The target is elongation factor 1-beta from Thermococcus gammatolerans, a nucleotide exchange factor in protein synthesis. The site is a surface of β-strands and adjoining loops that includes both ends of the chain, and the binder is a nanobody (VHH).

Target sequence: MSDYNMVAVVKVMPTDPEVNLDELEAKLKEVLPEKFGLAKVEREPIAFGLVALKFYVLAKDEEGYDLDQVLEAFRQVENVESAEVETVSRI

Starting nanobody: EVQLVESGGGLVQPGGSLTLSCAASGFTYDVLILAWYRQAPGKKRELVAGILGTGTLVYDDSVKGRFTISRDNAKNSVYLQMNSLRAEDTAVYYCARLIELPSGDFQYVWGQGTLVTVSS

Structure prediction before any mutation:
Amino acid sequence: MSDYNMVAVVKVMPTDPEVNLDELEAKLKEVLPEKFGLAKVEREPIAFGLVALKFYVLAKDEEGYDLDQVLEAFRQVENVESAEVETVSRI
Amino acid sequence: EVQLVESGGGLVQPGGSLTLSCAASGFTYDVLILAWYRQAPGKKRELVAGILGTGTLVYDDSVKGRFTISRDNAKNSVYLQMNSLRAEDTAVYYCARLIELPSGDFQYVWGQGTLVTVSS
Repeated sequence: MSDYNMVAVVKVMPTDPEVNLDELEAKLKEVLPEKFGLAKVEREPIAFGLVALKFYVLAKDEEGYDLDQVLEAFRQVENVESAEVETVSRI
Repeated sequence: EVQLVESGGGLVQPGGSLTLSCAASGFTYDVLILAWYRQAPGKKRELVAGILGTGTLVYDDSVKGRFTISRDNAKNSVYLQMNSLRAEDTAVYYCARLIELPSGDFQYVWGQGTLVTVSS
């Protein structure tokens, strides 16, 4: 198995403050393509009770690890207002 | 500063077993991966097994079913149980952690390594 050498922080905004974050987090973990690893998920309060989910996605700097795969999968999940790459770090 | 110390390496016959241990000390940050790597002579260092921060276990295909990674949070330790050892498992084994620094940067922290030799 080759090394994970990239960490991408993917920020997911729920559609409204009443979204069940535990259920949303679980569904997002389920749709994350298997080739990516998930290191952690943080919750970031934004405003007016809205809380973003920050997914720390492990990836490799090689073909087949296009982060658009993650974004497309996340954006199809119910109650996701947006999913964007906040940062990408090479290790 | 995190320091990692491996132990448990040695000489073993093919088909044998060893348990590697990795004790961590010092200041701890968020850990993204707890891992065992190995480096055979003339080869690149490769991931053998890991525990992701979410708890997910990952294994290289060559060790699946034979090696088991585990952790003991109370002892701040990570283990690698190696069964059914083969000559091709001969390598220096390193424990490592991928951590997030306060700056937001990520880095691997490495132990000094422990030699495992599998020879008849």

Every structure and every effect on binding described here comes from computation, not experiment. Residues are numbered sequentially along each chain rather than by an antibody convention.

In the starting model, binder G53 and T54 in CDR2 form backbone hydrogen bonds with target A39. Binder L32, I33, L52, L98, F106 and Y108 cover a largely hydrophobic surface that includes target Y4, V7, Y56, L58 and I91. Binder D30 and E100 both form salt bridges with target K40, while lying close to the like-charged target E42.

## Trial 1: positions 30, 52 and 100

Versus the starting design, the nanobody with D30→Y, L52→Y and E100→S is predicted to bind far worse. The mutations remove both acidic partners of target K40 and put a larger ring where leucine rests against target G37 and L58. No reliable pose emerges, so the new contacts are unknown and the effects of charge and bulk cannot be separated. The starting design remains the running best.

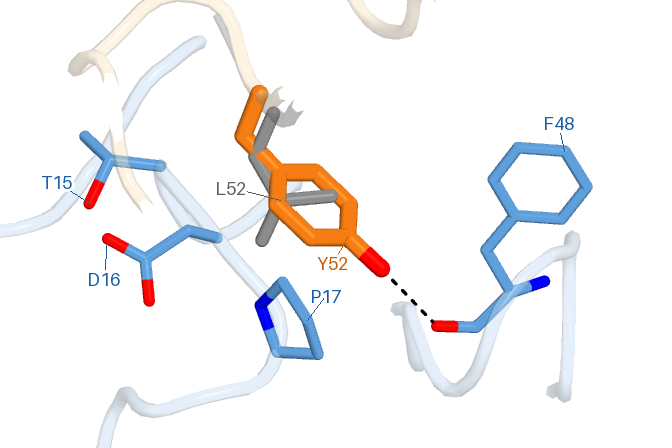
L52→Y near target T15, D16, P17 and F48, with the old binder overlaid on the new pose, the old side chain gray, the new one orange and target residues blue. These views use one predicted model apiece and draw its polar contacts as dashes; some don't hold up in repeat predictions, and the text doesn't count them.

## Trial 2: positions 54 and 59

Modelled binding after T54→Y and Y59→I deteriorates sharply. Binder T54 lies against target L38 and hydrogen-bonds to the backbone of L38 and A39, whereas binder Y59 only grazes target M1. The variant cannot be placed with confidence. A tyrosine may be too large for this close approach to the strand, although the change at 59 could also contribute. Neither mutation is kept.

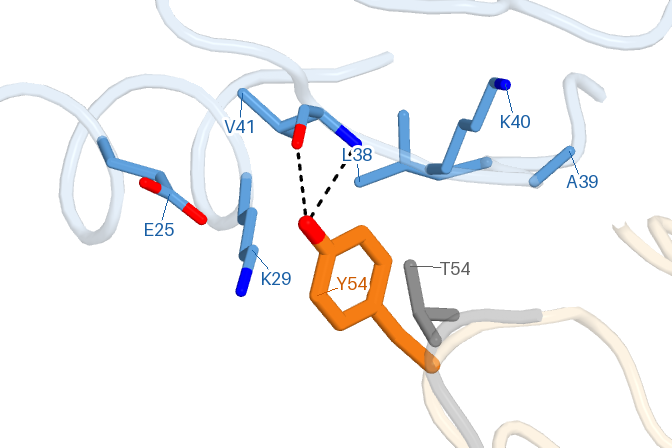
T54→Y with target E25, K29 and L38 through V41.

## Trial 3: positions 33, 54 and 100

With I33→H, T54→F and E100→W in place, the target is predicted to be engaged far worse than by the running best. A polar ring replaces the isoleucine touching target Y4 and L58, and bulky aromatics replace the polar partners of the target L38 backbone and K40. The resulting pose is uncertain, and any of the three could be responsible. All are discarded.

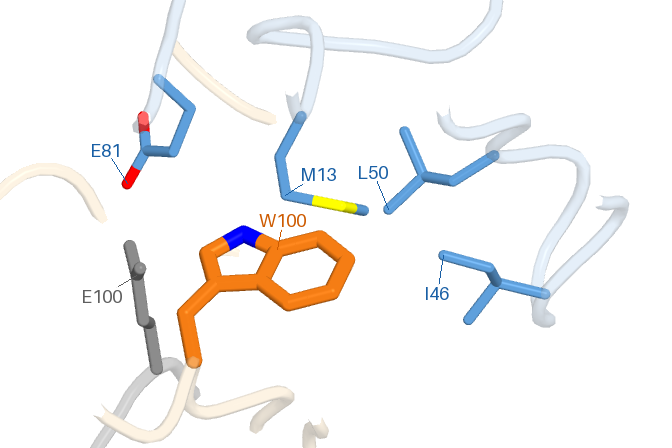
E100→W near target M13, I46, L50 and E81, with the old binder overlaid on the new pose.

## Trial 4: positions 99 and 107

Introduced together, I99→V and Q107→V are a setback for predicted binding. Neither CDR3 position holds a lasting contact with the target before or after. Elsewhere, target M1 loses its packing against binder L47 and its backbone hydrogen bond with binder D60. An indirect effect through loop shape is possible, but contacts at the mutated positions do not explain the result. The running best is unchanged.

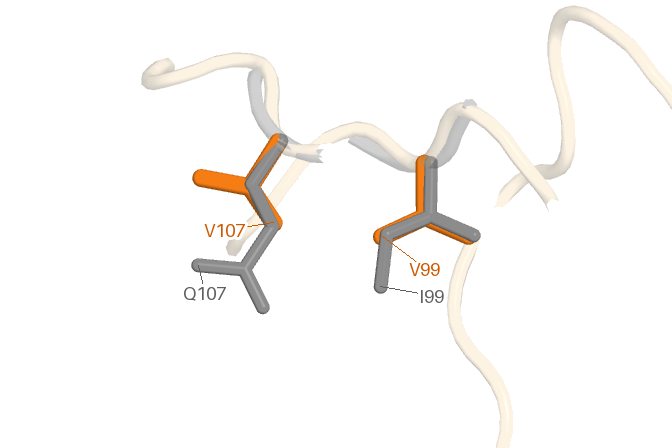
I99→V and Q107→V, with no target residue near enough to be drawn.

## Trial 5: positions 98 and 106

Binding is computed for L98→V and F106→Q, which hurt it severely. In CDR3, L98 touches target I91, and F106 spreads across target V7, Y56 and S89. Shortening one side chain and making the other polar plausibly removes hydrophobic cover, though there is no dependable pose to confirm this. The pair is dropped.

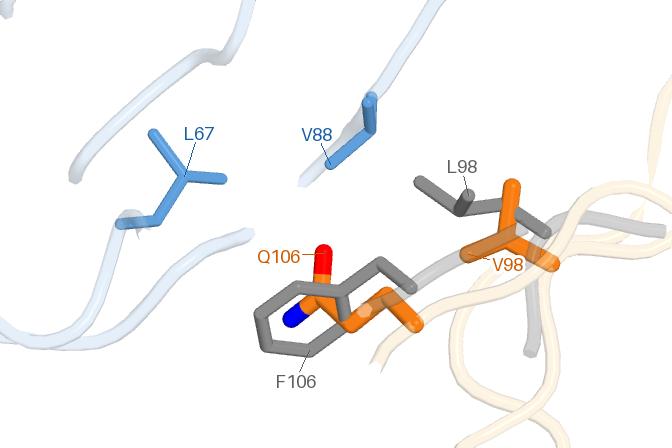
L98→V and F106→Q near target L67 and V88, with the old binder overlaid on the new pose.

## Trial 6: positions 53, 58 and 98

Versus the running best, the variant with G53→M, V58→I and L98→Q is expected to bind far worse. Binder G53 pairs with the backbone of target A39, while V58 and L98 make nonpolar contacts with target M1 and I91, respectively. The new arrangement is unresolved. A side chain at 53 may obstruct backbone pairing, and glutamine may be a poor neighbor for I91. None of these is retained.

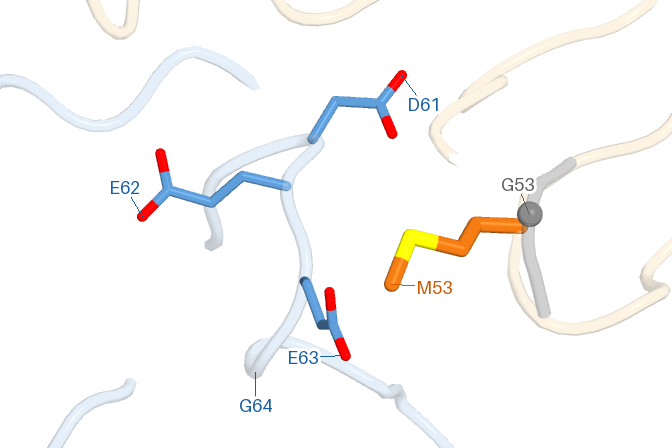
G53→M near target D61 through G64, with the old binder overlaid on the new pose.

## Trial 7: positions 30 and 33

Predicted binding after D30→Q and I33→D deteriorates greatly. These CDR1 mutations neutralize one partner of target K40 and put a charge where isoleucine meets target Y4 and L58. Burying a carboxylate against that hydrophobic patch would probably be costly, but the modelled pose is too uncertain to show it. The starting design stays in place.

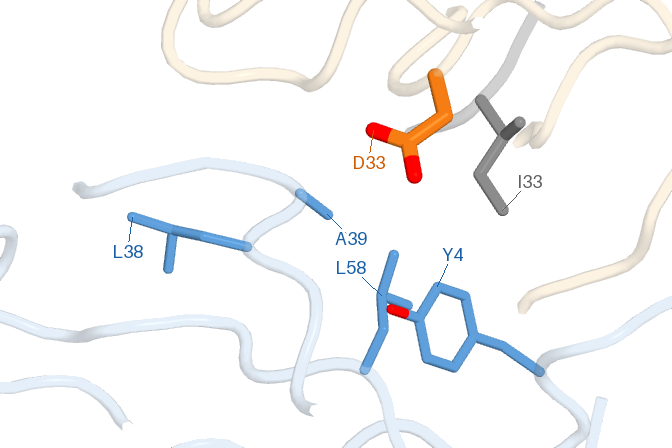
I33→D with target Y4, L38, A39 and L58.

## Trial 8: positions 53 and 106

With G53→S and F106→V in place, modelled engagement of the target is far poorer than for the running best. The glycine paired with target A39 gains a small side chain, and the ring covering target V7, Y56 and S89 gives way to a short branched one. No trustworthy pose results, and neither mutation is kept. Size may matter at both positions, although neither is changed alone.

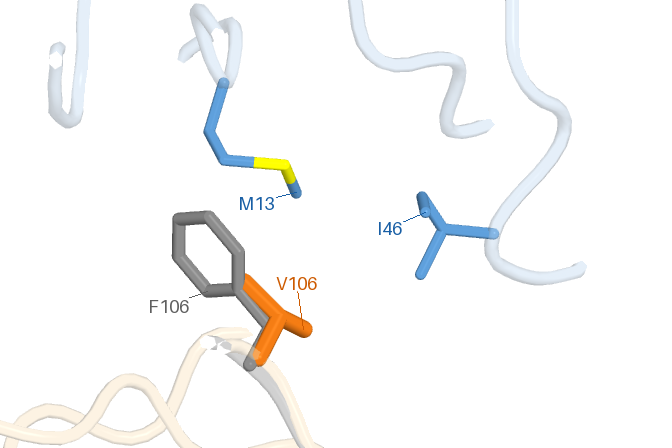
F106→V near target M13 and I46, with the old binder overlaid on the new pose.

## Trial 9: positions 58 and 98

Introduced into this binder, V58→F and L98→V are about neutral for predicted binding. F58 still touches target M1, and V98 still reaches target I91. Binder Y37 gains a hydrogen bond to target D3, and binder T54 and E100 gain packing against target A39 and Y56, respectively. These gains may be offset as M1 loses its packing with binder L47 and its hydrogen bond with binder D60.

The pair is not carried forward. Because valine is tolerated at 98 here, F106→Q is the likelier cause of the loss in trial 5.

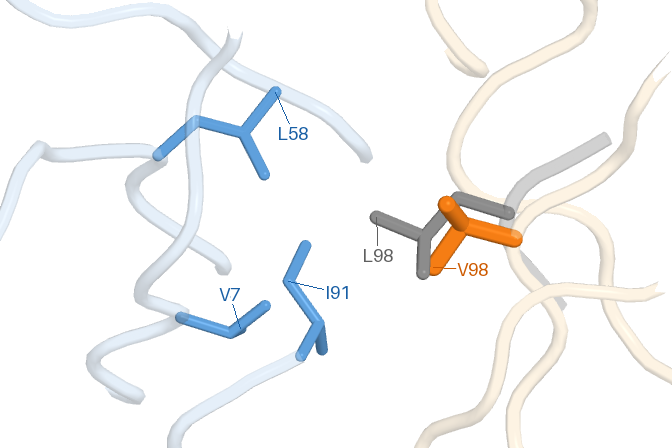
L98→V with target V7, L58 and I91.

## Trial 10: positions 33 and 52

Binding is modelled for I33→L and L52→D, which together help it. L33 keeps the packing against target L58 but loosens that against Y4. D52 trades leucine's contacts with target G37 and L58 for contact with L38, including a hydrogen bond to its backbone.

The pose also shifts. Binder Y37 hydrogen-bonds to the backbone of target Y4, binder R45 forms a salt bridge with target D3, and binder E46 meets target M1. Binder D30 leaves both target K40 and the repulsive E42, and binder L32 leaves target V7. The gain may reflect this wider rearrangement more than either side chain. This variant becomes the running best.

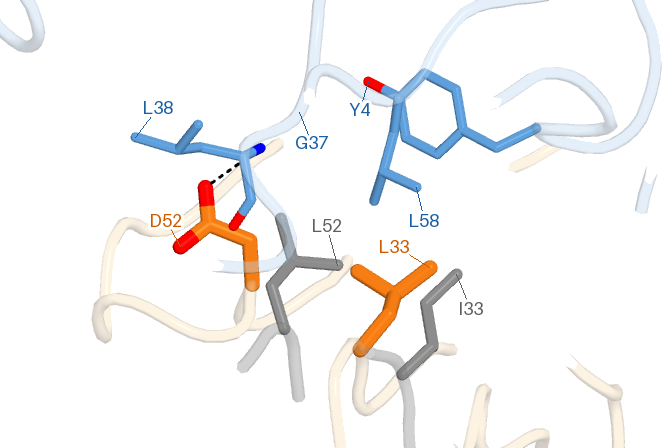
I33→L and L52→D with target Y4, G37, L38 and L58.

## Trial 11: positions 32 and 98

Versus the new running best, the design with L32→F and L98→Y is predicted to bind far worse. Binder L32 sits against target A39, and binder L98 now touches target L58 as well as I91. Rigid aromatic rings may overfill spaces that suit leucine, though no convincing pose is available to test this. Both leucines stay.

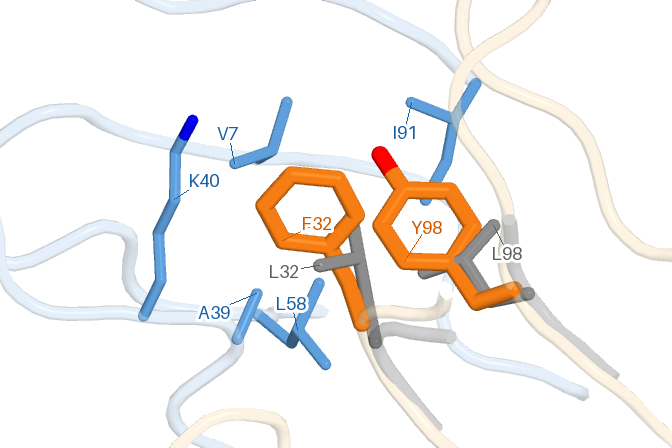
L32→F and L98→Y with target V7, A39, K40, L58 and I91.

## Trial 12: positions 52, 58 and 101

Computed binding after D52→L, V58→Q and L101→T improves slightly. The restored L52 gives up the hydrogen bond to target L38 and again rests on target G37 and L58. Where V58 only brushes target Y4 and E34, the longer, polar Q58 lies against Y4 and hydrogen-bonds to it. Position 101 makes no persistent contact in either form.

Several starting contacts return: binder D30 with target K40, binder L32 with target V7, and binder T54 with the target L38 backbone. Meanwhile, binder Y37 and G53 lose hydrogen bonds to the backbones of target Y4 and L38, and T54 leaves target K29. These exchanges may explain why the gain is small. All three mutations enter the running best.

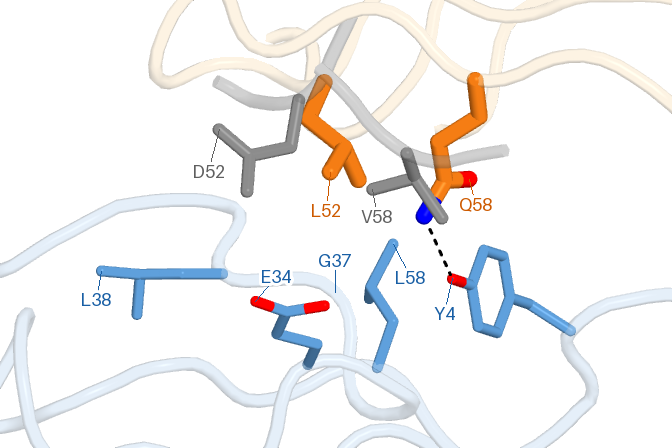
D52→L and V58→Q with target Y4, E34, G37, L38 and L58.

## Trial 13: positions 58, 100 and 107

With Q58→V, E100→Q and Q107→A in place, the target is predicted to be engaged about as well as by the running best. V58 loses the hydrogen bond and most of the contact with target Y4. Q100 replaces the salt bridge to target K40 with a hydrogen bond and removes a like charge near target E42. Position 107 skims target I91 either way.

Binder D60 regains its hydrogen bond to target M1, and binder L32 moves from target V7 to K40. Gains and losses appear to balance, and the mutations are not adopted.

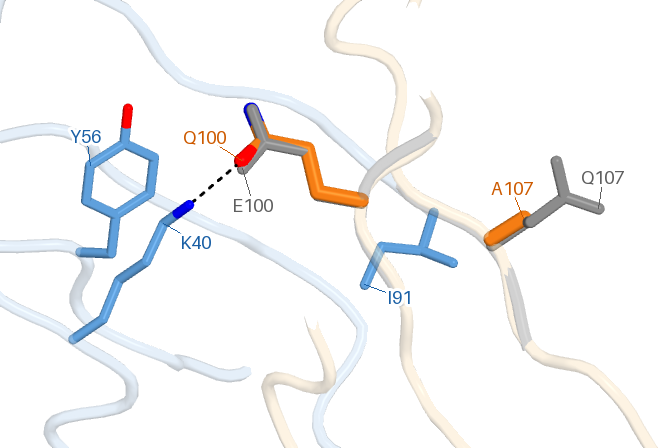
E100→Q and Q107→A with target K40, Y56 and I91.

## Trial 14: positions 33 and 34

Introduced into the running best, L33→F and L34→M are an improvement for predicted binding. In that design L33 scarcely reaches target Y4 and L58, whereas F33 packs against both. Position 34 has no stable target contact before or after, and the salt bridge between binder R45 and target D3 is lost. The larger ring plausibly fills the hydrophobic patch better, although an indirect contribution from M34 cannot be excluded. Both mutations are kept.

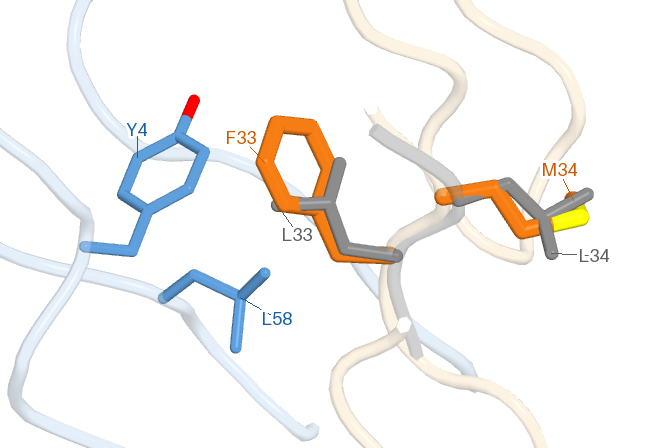
L33→F and L34→M with target Y4 and L58.

## The overall best design

The design from trial 14 is the overall best. It differs from the start by I33→F, L34→M, V58→Q and L101→T, has a confidently modelled interface, and is predicted to bind far better than the starting nanobody.

Final sequence: EVQLVESGGGLVQPGGSLTLSCAASGFTYDVLFMAWYRQAPGKKRELVAGILGTGTLQYDDSVKGRFTISRDNAKNSVYLQMNSLRAEDTAVYYCARLIETPSGDFQYVWGQGTLVTVSS

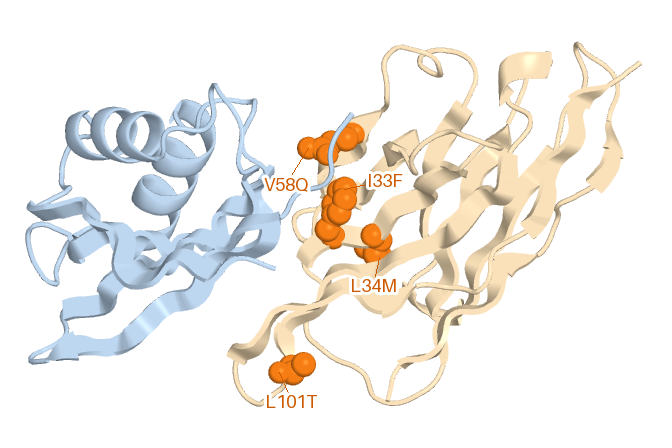
The whole final complex, with the target pale blue, the binder pale orange and the side chains that differ from the start as orange spheres.

## What the predictions favor

The predictions favor a binder that covers target Y4, V7, Y56, L58 and I91 with well-fitted hydrophobic side chains: aromatic rings at binder positions 33, 106 and 108, and aliphatic residues at 32 and 98. They also favor keeping the compact G53 and T54 beside target L38 and A39, where T54 hydrogen-bonds to the strand backbone.

Other binder positions allow more choice. Position 52 accommodates leucine or, in a shifted pose, aspartate. Glutamine at 58 adds a hydrogen bond to target Y4 but appears dispensable. Acidic residues at 30 and 100 pair with target K40, yet a neutral hydrogen-bonding residue can serve at 100, perhaps because target E42 lies so close.

Since all mutations come in groups, the warnings apply most firmly to the combinations tried. The predictions disfavor designs with histidine or aspartate at 33, a side chain at 53, aromatic rings at 32, 54 or 98, or a smaller or polar replacement for F106.